# Interface substitutions in a minibinder against the B1 protein-like target from Battus philenor

Target sequence: MLYFVVLLSMIAVAYGGTDGRPVVHLPKAVFEVINQAKVDCLKEKGLSDEIGEKFLKLDFTPDAGMKTFSYCLARKTNYCDDDGHFSDSFITLFGDHKSKDEIQKVVDKCNKIKKDTTTNTFFDVMVCFFKDTPVLVLP

Starting binder sequence: SLDEIIEELIEEIEELIEKLIEAIKNGASEDEIRRIRQMIDEYTYTLRILLQQKAAQEAAEQQQ

Predicted structure:
Amino acid sequence: MLYFVVLLSMIAVAYGGTDGRPVVHLPKAVFEVINQAKVDCLKEKGLSDEIGEKFLKLDFTPDAGMKTFSYCLARKTNYCDDDGHFSDSFITLFGDHKSKDEIQKVVDKCNKIKKDTTTNTFFDVMVCFFKDTPVLVLP
Amino acid sequence: SLDEIIEELIEEIEELIEKLIEAIKNGASEDEIRRIRQMIDEYTYTLRILLQQKAAQEAAEQQQ
């Protein structure tokens, strides 16, 4: 029902702005690629759909399943490199945004993180980004 | 639908191409031109991925 879709969108904007940050919506095409990669990663890694649902809500619990899923997703979409750091493709998504320079600075800062594995590296890089970014990224 | 998403992405790419042409005509900076080109390249890559997904979907449908 259209009413519920509109209401849910208003709730998402309100909760996305709970800390005062504006929301950047990814184009439908990017979200579709991410959704297919999500499906593929959950299947390949034997993970429950709940992990994918938590990821889309930005609920990044630091368990092995979420870390494995997040890295798999980022690799399949090419939004992170072989070292577990955000790629240029990820940064390019924000190329038209008024805060692009601030977003670049956060990516550069978070990409300095290095952990014992690329999976742990990317999880910490991702959490750093969503914590410090000047904008919330939602579908 | 996947077809609708692909059509919308093509329209976005066309808009970026028009923006690039306008930027070149107006003497925009090399950094601005590079930024627009990078966005076109990224969305073109996204389009290639979606077209591969469509081909795989159609192949699966022909098997059934």
């Amino acid at each position: 029902m259209l009413y519920f879709v509109v209401l849910l969108s208003m709730i998402a904007v309100a909760y996305g702005g709970t800390d005062g940050r504006p929301v950047v919506h990814l184009p439908k095409a990017v979200f579709e690629v991410i959704n297919q990669a999500k499906v593929d990663c959950l299947k390949e890694k034997g993970l429950s759909d709940e992990i994918g649902e938590k990821f889309l809500k930005l609920d990044f619990t630091p368990d092995a399943g979420m870390k494995t899923f997040s890295y798999c997703l980022a690799r399949k979409t090419n939004y992170c490199d072989d070292d577990g750091h955000f790629s240029d493709s990820f940064i390019t998504l924000f190329g038209d945004h008024k805060s692009k320079d601030e977003i670049q600075k956060v990516v550069d800062k978070c990409n300095k993180i290095k952990k014992d594995t690329t999976t742990n590296t990317f999880f910490d890089v991702m959490v750093c980004f969503f914590k410090d970014t000047p904008v919330l990224v939602l579908p | 639908s996947l077809d609708e998403i692909i059509e919308e992405l093509i329209e976005e790419i066309e808009e970026l191409i028009e923006k690039l042409i306008e930027a070149i005509k107006n003497g925009a900076s090399e950094d601005e031109i590079r930024r627009i080109r990078q966005m076109i390249d990224e969305y073109t890559y996204t389009l290639r991925i979606l077209l591969q997904q469509k081909a795989a979907q159609e192949a699966a449908e022909q098997q059934q």

All structures and binding outcomes described here are computed predictions, not measurements.

## The target's Ala29 patch and the interface margins

The first mutant carries L9E in binder helix 1, where Leu9 rests against target Ala29. It is predicted to underperform the starting sequence, which remains the working design. No reliable bound structure emerges, but a charged carboxylate is plausibly a poor replacement for leucine beside the methyl group of an alanine.

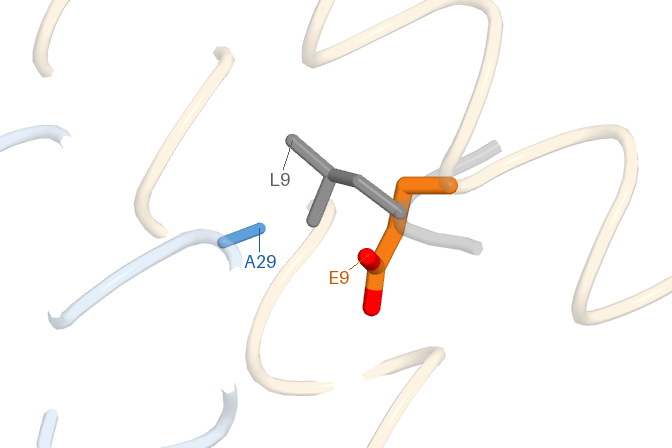
L9E beside target Ala29, with the old side chain in gray, the new one in orange and target residues in blue. Here and below, any dashes link polar atoms that lie close in one sampled model; the text follows the consensus of the predictions, so the two can differ.

L16N+L50G alters both binder helices: Leu16 in helix 1 only grazes target Asp96, while Leu50 in helix 2 covers target Ala29, Glu32 and Val33. This mutant is modelled as binding more loosely, and its placement is uncertain. Glycine removes a packing side chain and tends to destabilize helices, although the loss cannot be assigned to either substitution alone.

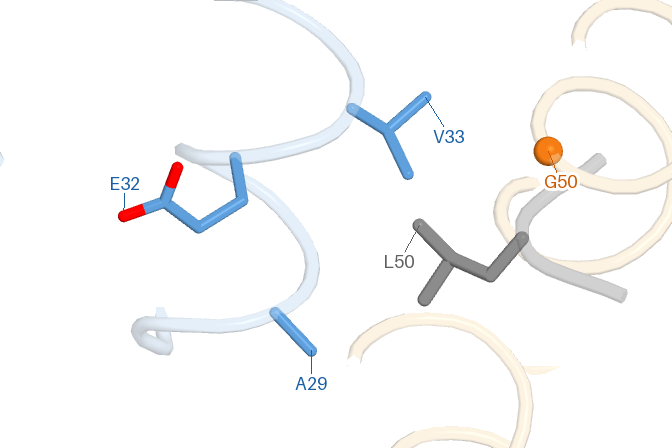
L50G with target Ala29, Glu32 and Val33.

Y45F removes the hydroxyl from binder Tyr45, a helix 2 residue with no persistent target contact in the working design. Predicted binding is worse after this substitution. The mutant has no well-defined pose, and the starting contacts do not explain the result.

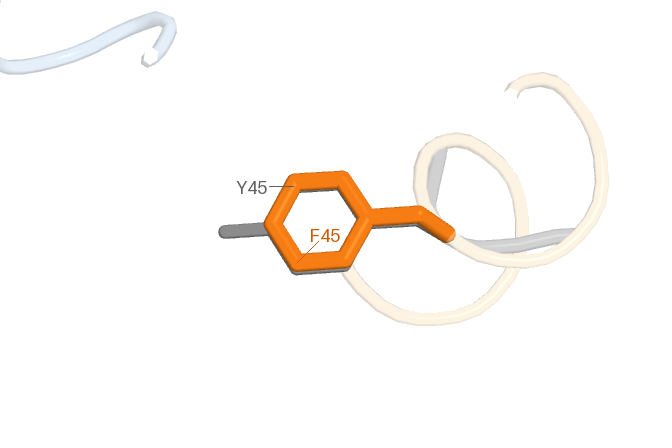
Y45F, with no target residue near enough to be drawn.

## The target's Gly95–Asp96 loop

R35F replaces binder Arg35 in helix 2, which hydrogen-bonds to the backbone of target Gly95 and forms a salt bridge with Asp96. The arginine lies against both residues and against the like-charged target Lys100. When R35F is applied to this working design, binding is expected to go down. The phenylalanine cannot be placed with confidence; in this setting, the polar bonds of arginine may be worth more than relief from charge repulsion.

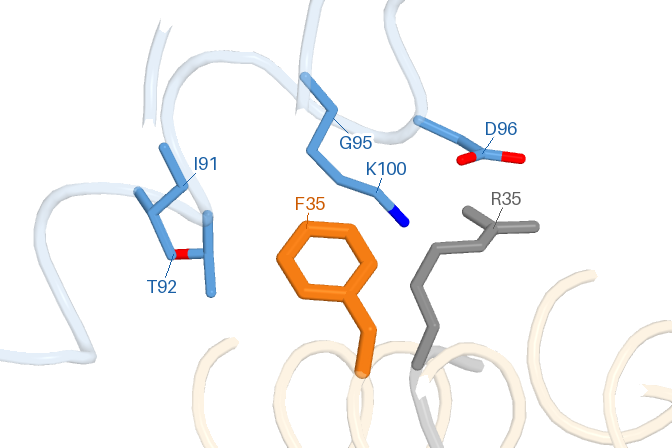
R35F among target Ile91, Thr92, Gly95, Asp96 and Lys100.

K19L changes binder Lys19, which reaches from helix 1 to form its own salt bridge with target Asp96. The computed affinity comes out behind that of the working design. No dependable complex is obtained, and a likely cause is that leucine offers no charge to pair with the aspartate.

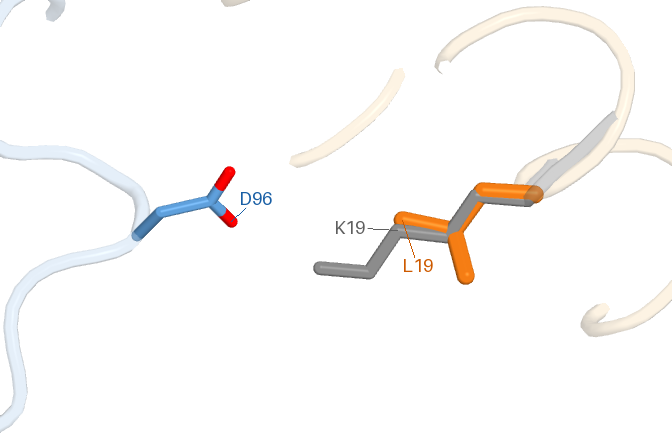
K19L near target Asp96, with the mutant superimposed on the working design's pose.

R35K+Y43V alters binder Arg35, with its bonds to target Gly95 and Asp96, and binder Tyr43, which leans from helix 2 onto target Pro27. The double mutant is predicted to underperform the working design, and its contacts are unresolved. Lysine keeps the charge but not the hydrogen-bonding geometry of arginine, and valine is shorter than tyrosine, so either could contribute.

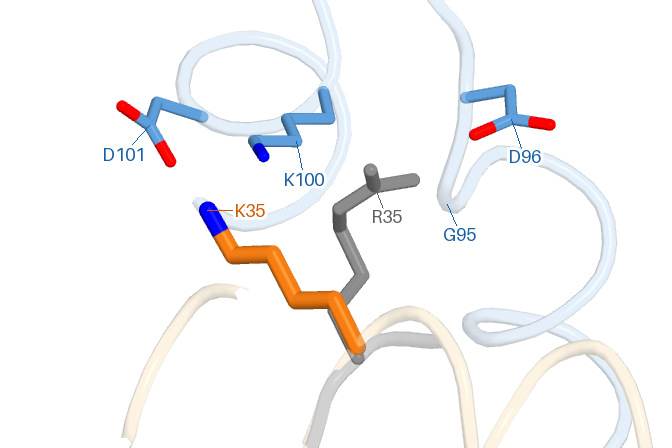
R35K overlaid on the working design's pose, with target Gly95, Asp96, Lys100 and Asp101.

## Contacts along both binder helices

E42F substitutes binder Glu42 in helix 2, which hydrogen-bonds to target Ser89 and sits against Ser89 and Thr92. The modelled result is looser binding. There is no trustworthy pose to inspect, but a phenyl ring probably suits these hydroxyl-bearing residues less well than a polar group does.

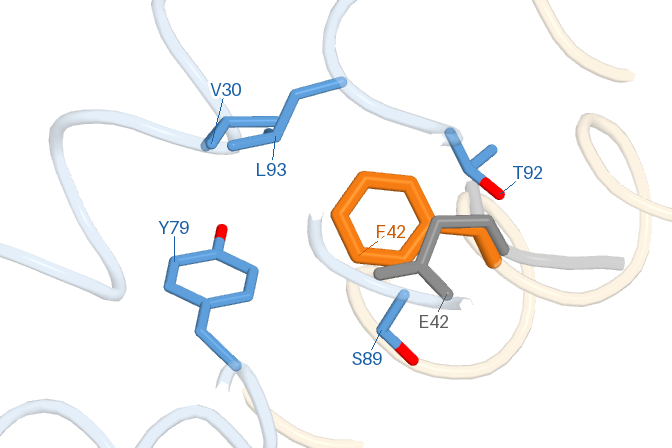
E42F with target Val30, Tyr79, Ser89, Thr92 and Leu93.

E8S shortens binder Glu8, the helix 1 salt-bridge partner of target Lys28. Computed binding is worse than that of the working design, with no clear bound arrangement. Serine gives up a negative charge near the lysine and favors helices less than glutamate, and either difference might matter.

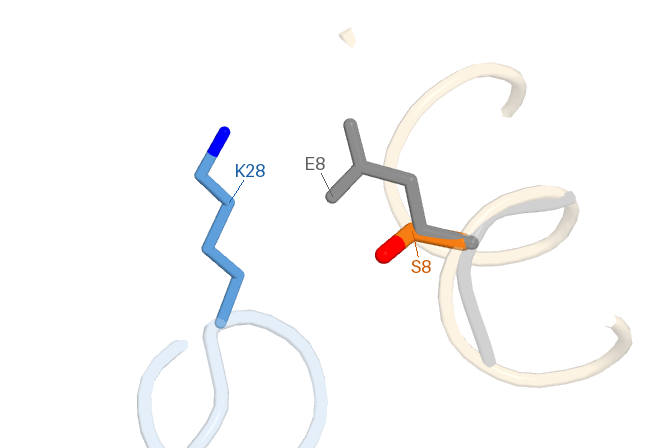
E8S and target Lys28, shown in the working design's pose.

M39N+Q53Y changes binder Met39, which contacts target Gly95 and Asp96, and binder Gln53, which meets target Gln36 farther along helix 2. With both applied, binding is predicted to fall. The new contacts cannot be established. Loss of the flexible, nonpolar methionine or the added bulk of tyrosine could be responsible.

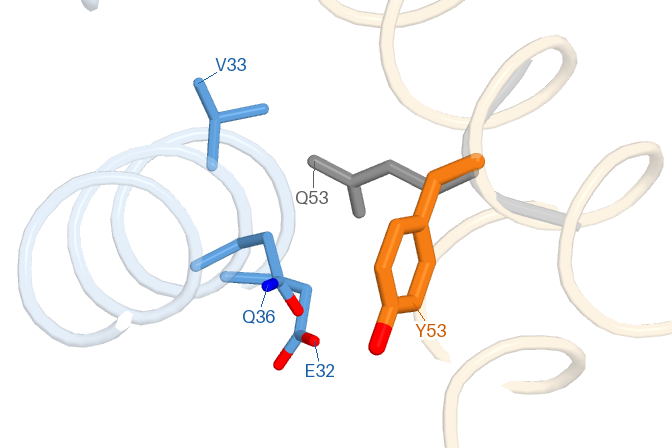
Q53Y superimposed on the working design's pose, beside target Glu32, Val33 and Gln36.

E12R reverses the charge of binder Glu12, which lies against target Pro27 from helix 1. The predicted affinity trails that of the working design, and no settled pose is found. A positive charge may be unwelcome in the neighborhood of target Lys28, though the proline contact itself offers no explanation.

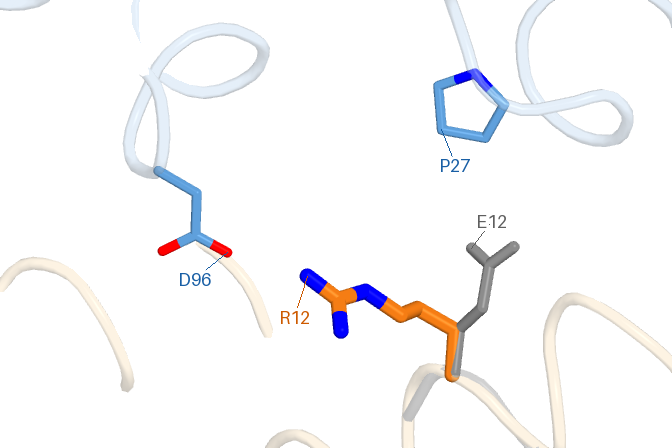
E12R with target Pro27 and Asp96, overlaid on the working design's pose.

L16F enlarges binder Leu16, which makes only glancing contact with target Asp96. This mutant is expected to underperform the working design. Its position on the target is uncertain, and a larger hydrophobic group presumably has little to gain beside a carboxylate.

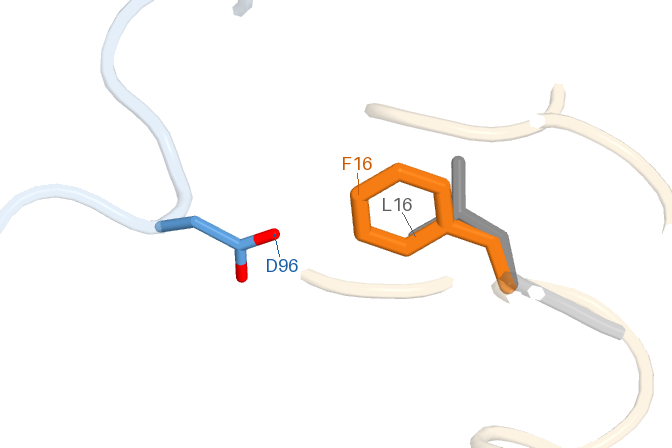
L16F near target Asp96, placed in the working design's pose.

L16G+E42F removes the same marginal leucine side chain and again replaces binder Glu42, the neighbor of target Ser89 and Thr92. The pair is modelled as binding more loosely, without a reliable complex. E42F is already unfavorable alone, so the effect of glycine is unclear. The starting sequence remains the working design.

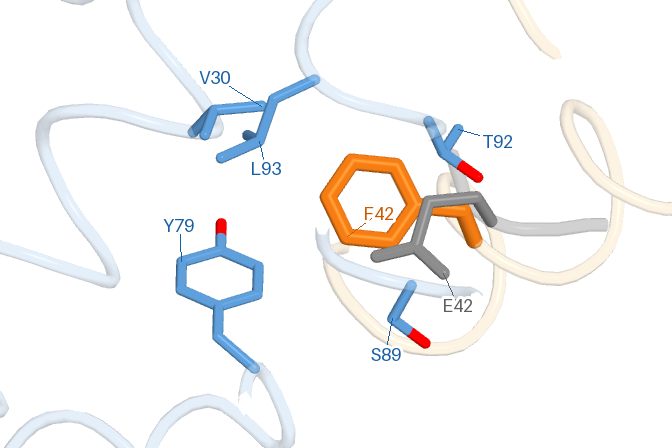
E42F from the double mutant, with target Val30, Tyr79, Ser89, Thr92 and Leu93.

## The middle of binder helix 2

E42Q+R48N converts binder Glu42, hydrogen-bonded to target Ser89 and touching Thr92, to its amide, and replaces binder Arg48, which has no lasting target contact. Predicted binding is better than that of the working design, and both substitutions are carried forward.

Binder Gln42 keeps the hydrogen bond to target Ser89, adds others to Asn78 and the Thr77 backbone, and packs against Tyr79 and Ser89. Binder Asn48 remains without a steady partner. Nearby, binder Tyr45 now hydrogen-bonds to the backbone of target Lys76 and touches Thr77. Binder Met39 shifts from target Gly95 and Asp96 to Thr92, and binder Ile5 loses contact with target Glu32.

An amide can donate hydrogen bonds as well as accept them, which a carboxylate cannot, and this may let the helix engage the target around Thr77. R48N also removes a charge, however, and neither substitution is tested alone, so the gain belongs to the pair.

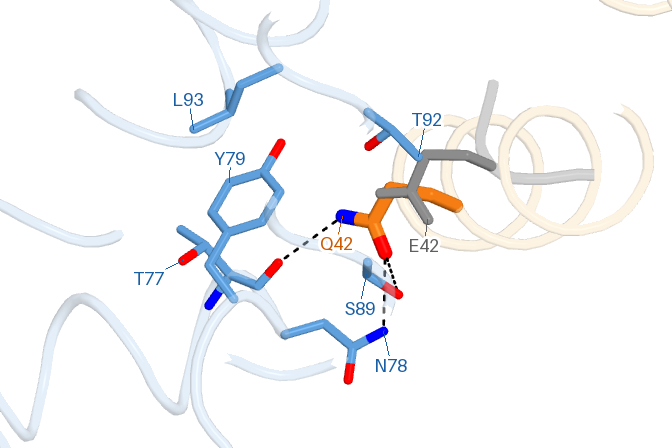
E42Q with target Thr77, Asn78, Tyr79, Ser89, Thr92 and Leu93.

I5M+Y45F changes binder Ile5, which rests on target Lys28 and Ala29 from helix 1, and binder Tyr45, now bonded to the target Lys76 backbone and lying against Thr77 and Asn78. With these applied, binding is expected to stay about flat, and the pair is not retained. Binder Met5 keeps the isoleucine's contacts and adds target Glu32, while Phe45 keeps the ring packing without the hydrogen bond. Binder Met39 regains target Gly95, and binder Gln53 loses target Gln36. The tyrosine hydroxyl appears dispensable here, unless the methionine offsets its loss.

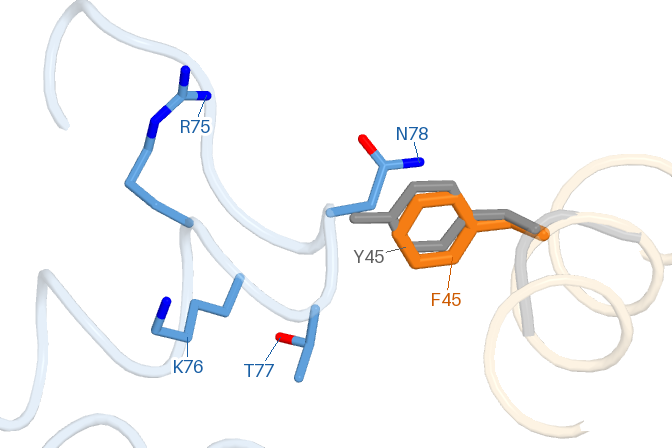
Y45F beside target Arg75, Lys76, Thr77 and Asn78.

Y45D puts a short acidic side chain in place of the same tyrosine, the binder's contact with target Lys76, Thr77 and Asn78. The computed affinity comes out behind that of the working design, so Tyr45 stays. Binder Asp45 finds no stable partner, and Gln42 loses its hydrogen bonds to target Thr77 and Asn78 while gaining one to the Ser89 backbone. Binder Met39 returns from target Thr92 to Gly95 and Asp96. This partial return to the starting contacts suggests that an aromatic ring at position 45 helps hold the newer arrangement together.

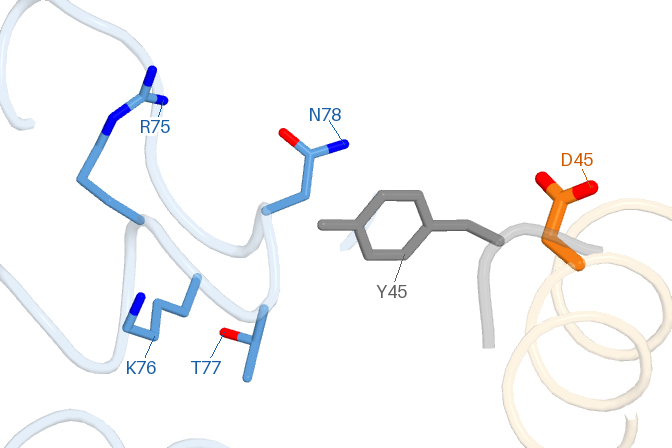
Y45D with target Arg75, Lys76, Thr77 and Asn78.

## Positions facing target Lys100, Lys28 and Val33

R35F is now made in the design carrying E42Q+R48N. Here binder Arg35 has no bonds to target Gly95 or Asp96, but still sits near the positive charge of target Lys100. The mutant is predicted to outbind the working design by a large margin and takes its place.

Binder Phe35 nestles against target Ile91, Gly95, Asp96 and Lys100, and binder Met39 adds contact with Gly95. The ring probably relieves repulsion while covering the isoleucine and the aliphatic part of the lysine. The same substitution lowers predicted binding in the starting sequence, where arginine still has polar bonds to lose, so its value evidently depends on the rest of the binder.

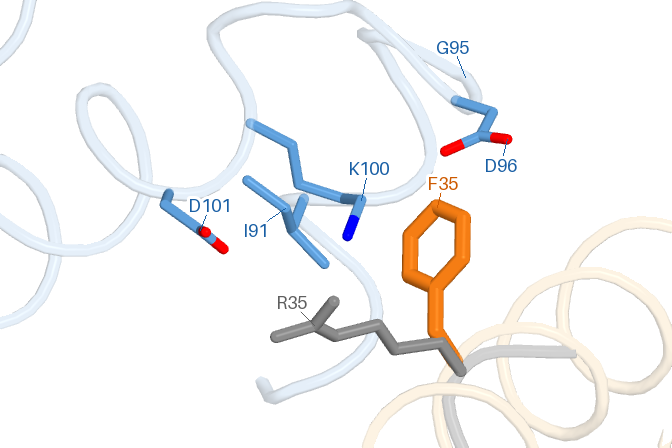
R35F among target Ile91, Gly95, Asp96, Lys100 and Asp101.

E8I places a branched hydrophobic residue at binder Glu8, which still forms its salt bridge with target Lys28. The mutant is modelled as binding far more loosely and is set aside. No credible pose is obtained. As with serine, the loss may reflect removal of a negative charge near the lysine or poorer support for helix 1.

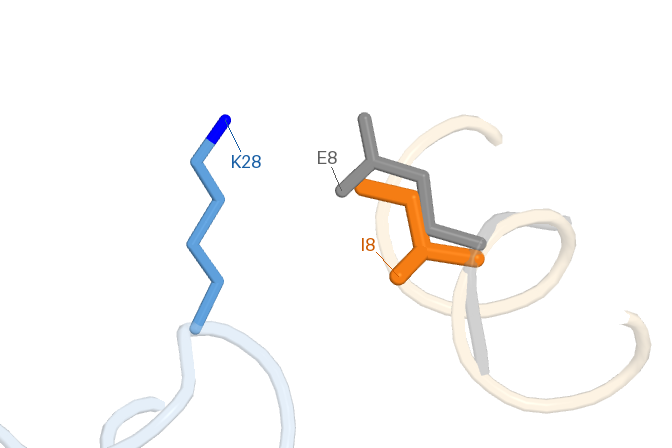
E8I and target Lys28, with the mutant laid over the working design's pose.

T46N changes binder Thr46, which contacts target Ala29 and Val33 from helix 2. Predicted binding is better than that of the working design, and the substitution is kept. Binder Asn46 touches only Val33, and the salt bridge between binder Glu8 and target Lys28 disappears. These contacts do not account for the gain, and they suggest that the value of Glu8 need not rest on a fixed ion pair.

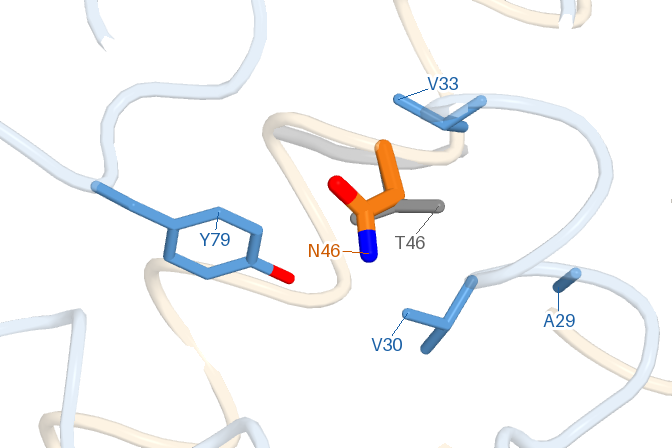
T46N with target Ala29, Val30, Val33 and Tyr79.

## The interface as a whole

The best design overall carries R35F+E42Q+T46N+R48N. It is predicted to bind far better than the starting sequence, and its interface is modelled with confidence.

Final binder sequence: SLDEIIEELIEEIEELIEKLIEAIKNGASEDEIRFIRQMIDQYTYNLNILLQQKAAQEAAEQQQ

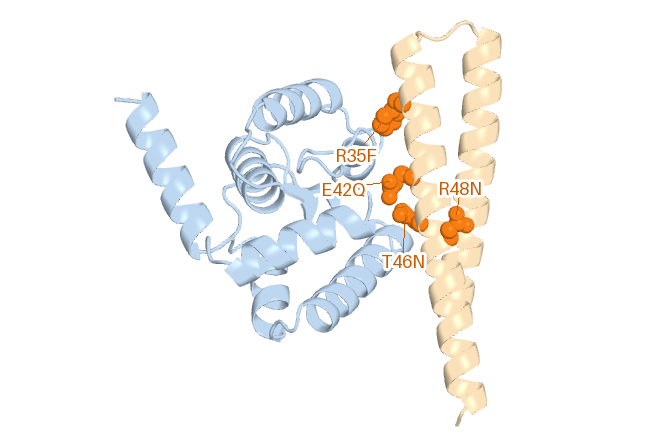
The whole final complex, with the target in pale blue, the binder in pale orange and side chains that differ from the start as orange spheres.

The predictions favor an interface carried mainly by binder helix 2. At its center they favor a neutral amide at position 42, introduced together with Asn48, that hydrogen-bonds to target Thr77, Asn78 and Ser89. They also favor an aromatic ring at position 45 against target Thr77 and Asn78. With that arrangement in place, phenylalanine is strongly preferred to arginine at position 35, beside target Ile91 and Lys100. Asparagine is preferred to threonine at position 46, for reasons that remain unclear.

Around this center, the favored design keeps nonpolar binder residues Ile5, Leu9, Ile49 and Leu50 over the target's Ala29 and Val33 patch, and Met39 against target Thr92 and Gly95. It also keeps a positive charge at binder position 19, opposite target Asp96, and glutamate at position 8. The predictions argue against an acidic residue at position 9 or 45 and against serine or isoleucine at position 8. In the starting sequence, the only setting in which they are tested, arginine at position 12, leucine at position 19 and phenylalanine at position 16 or 42 are also disfavored.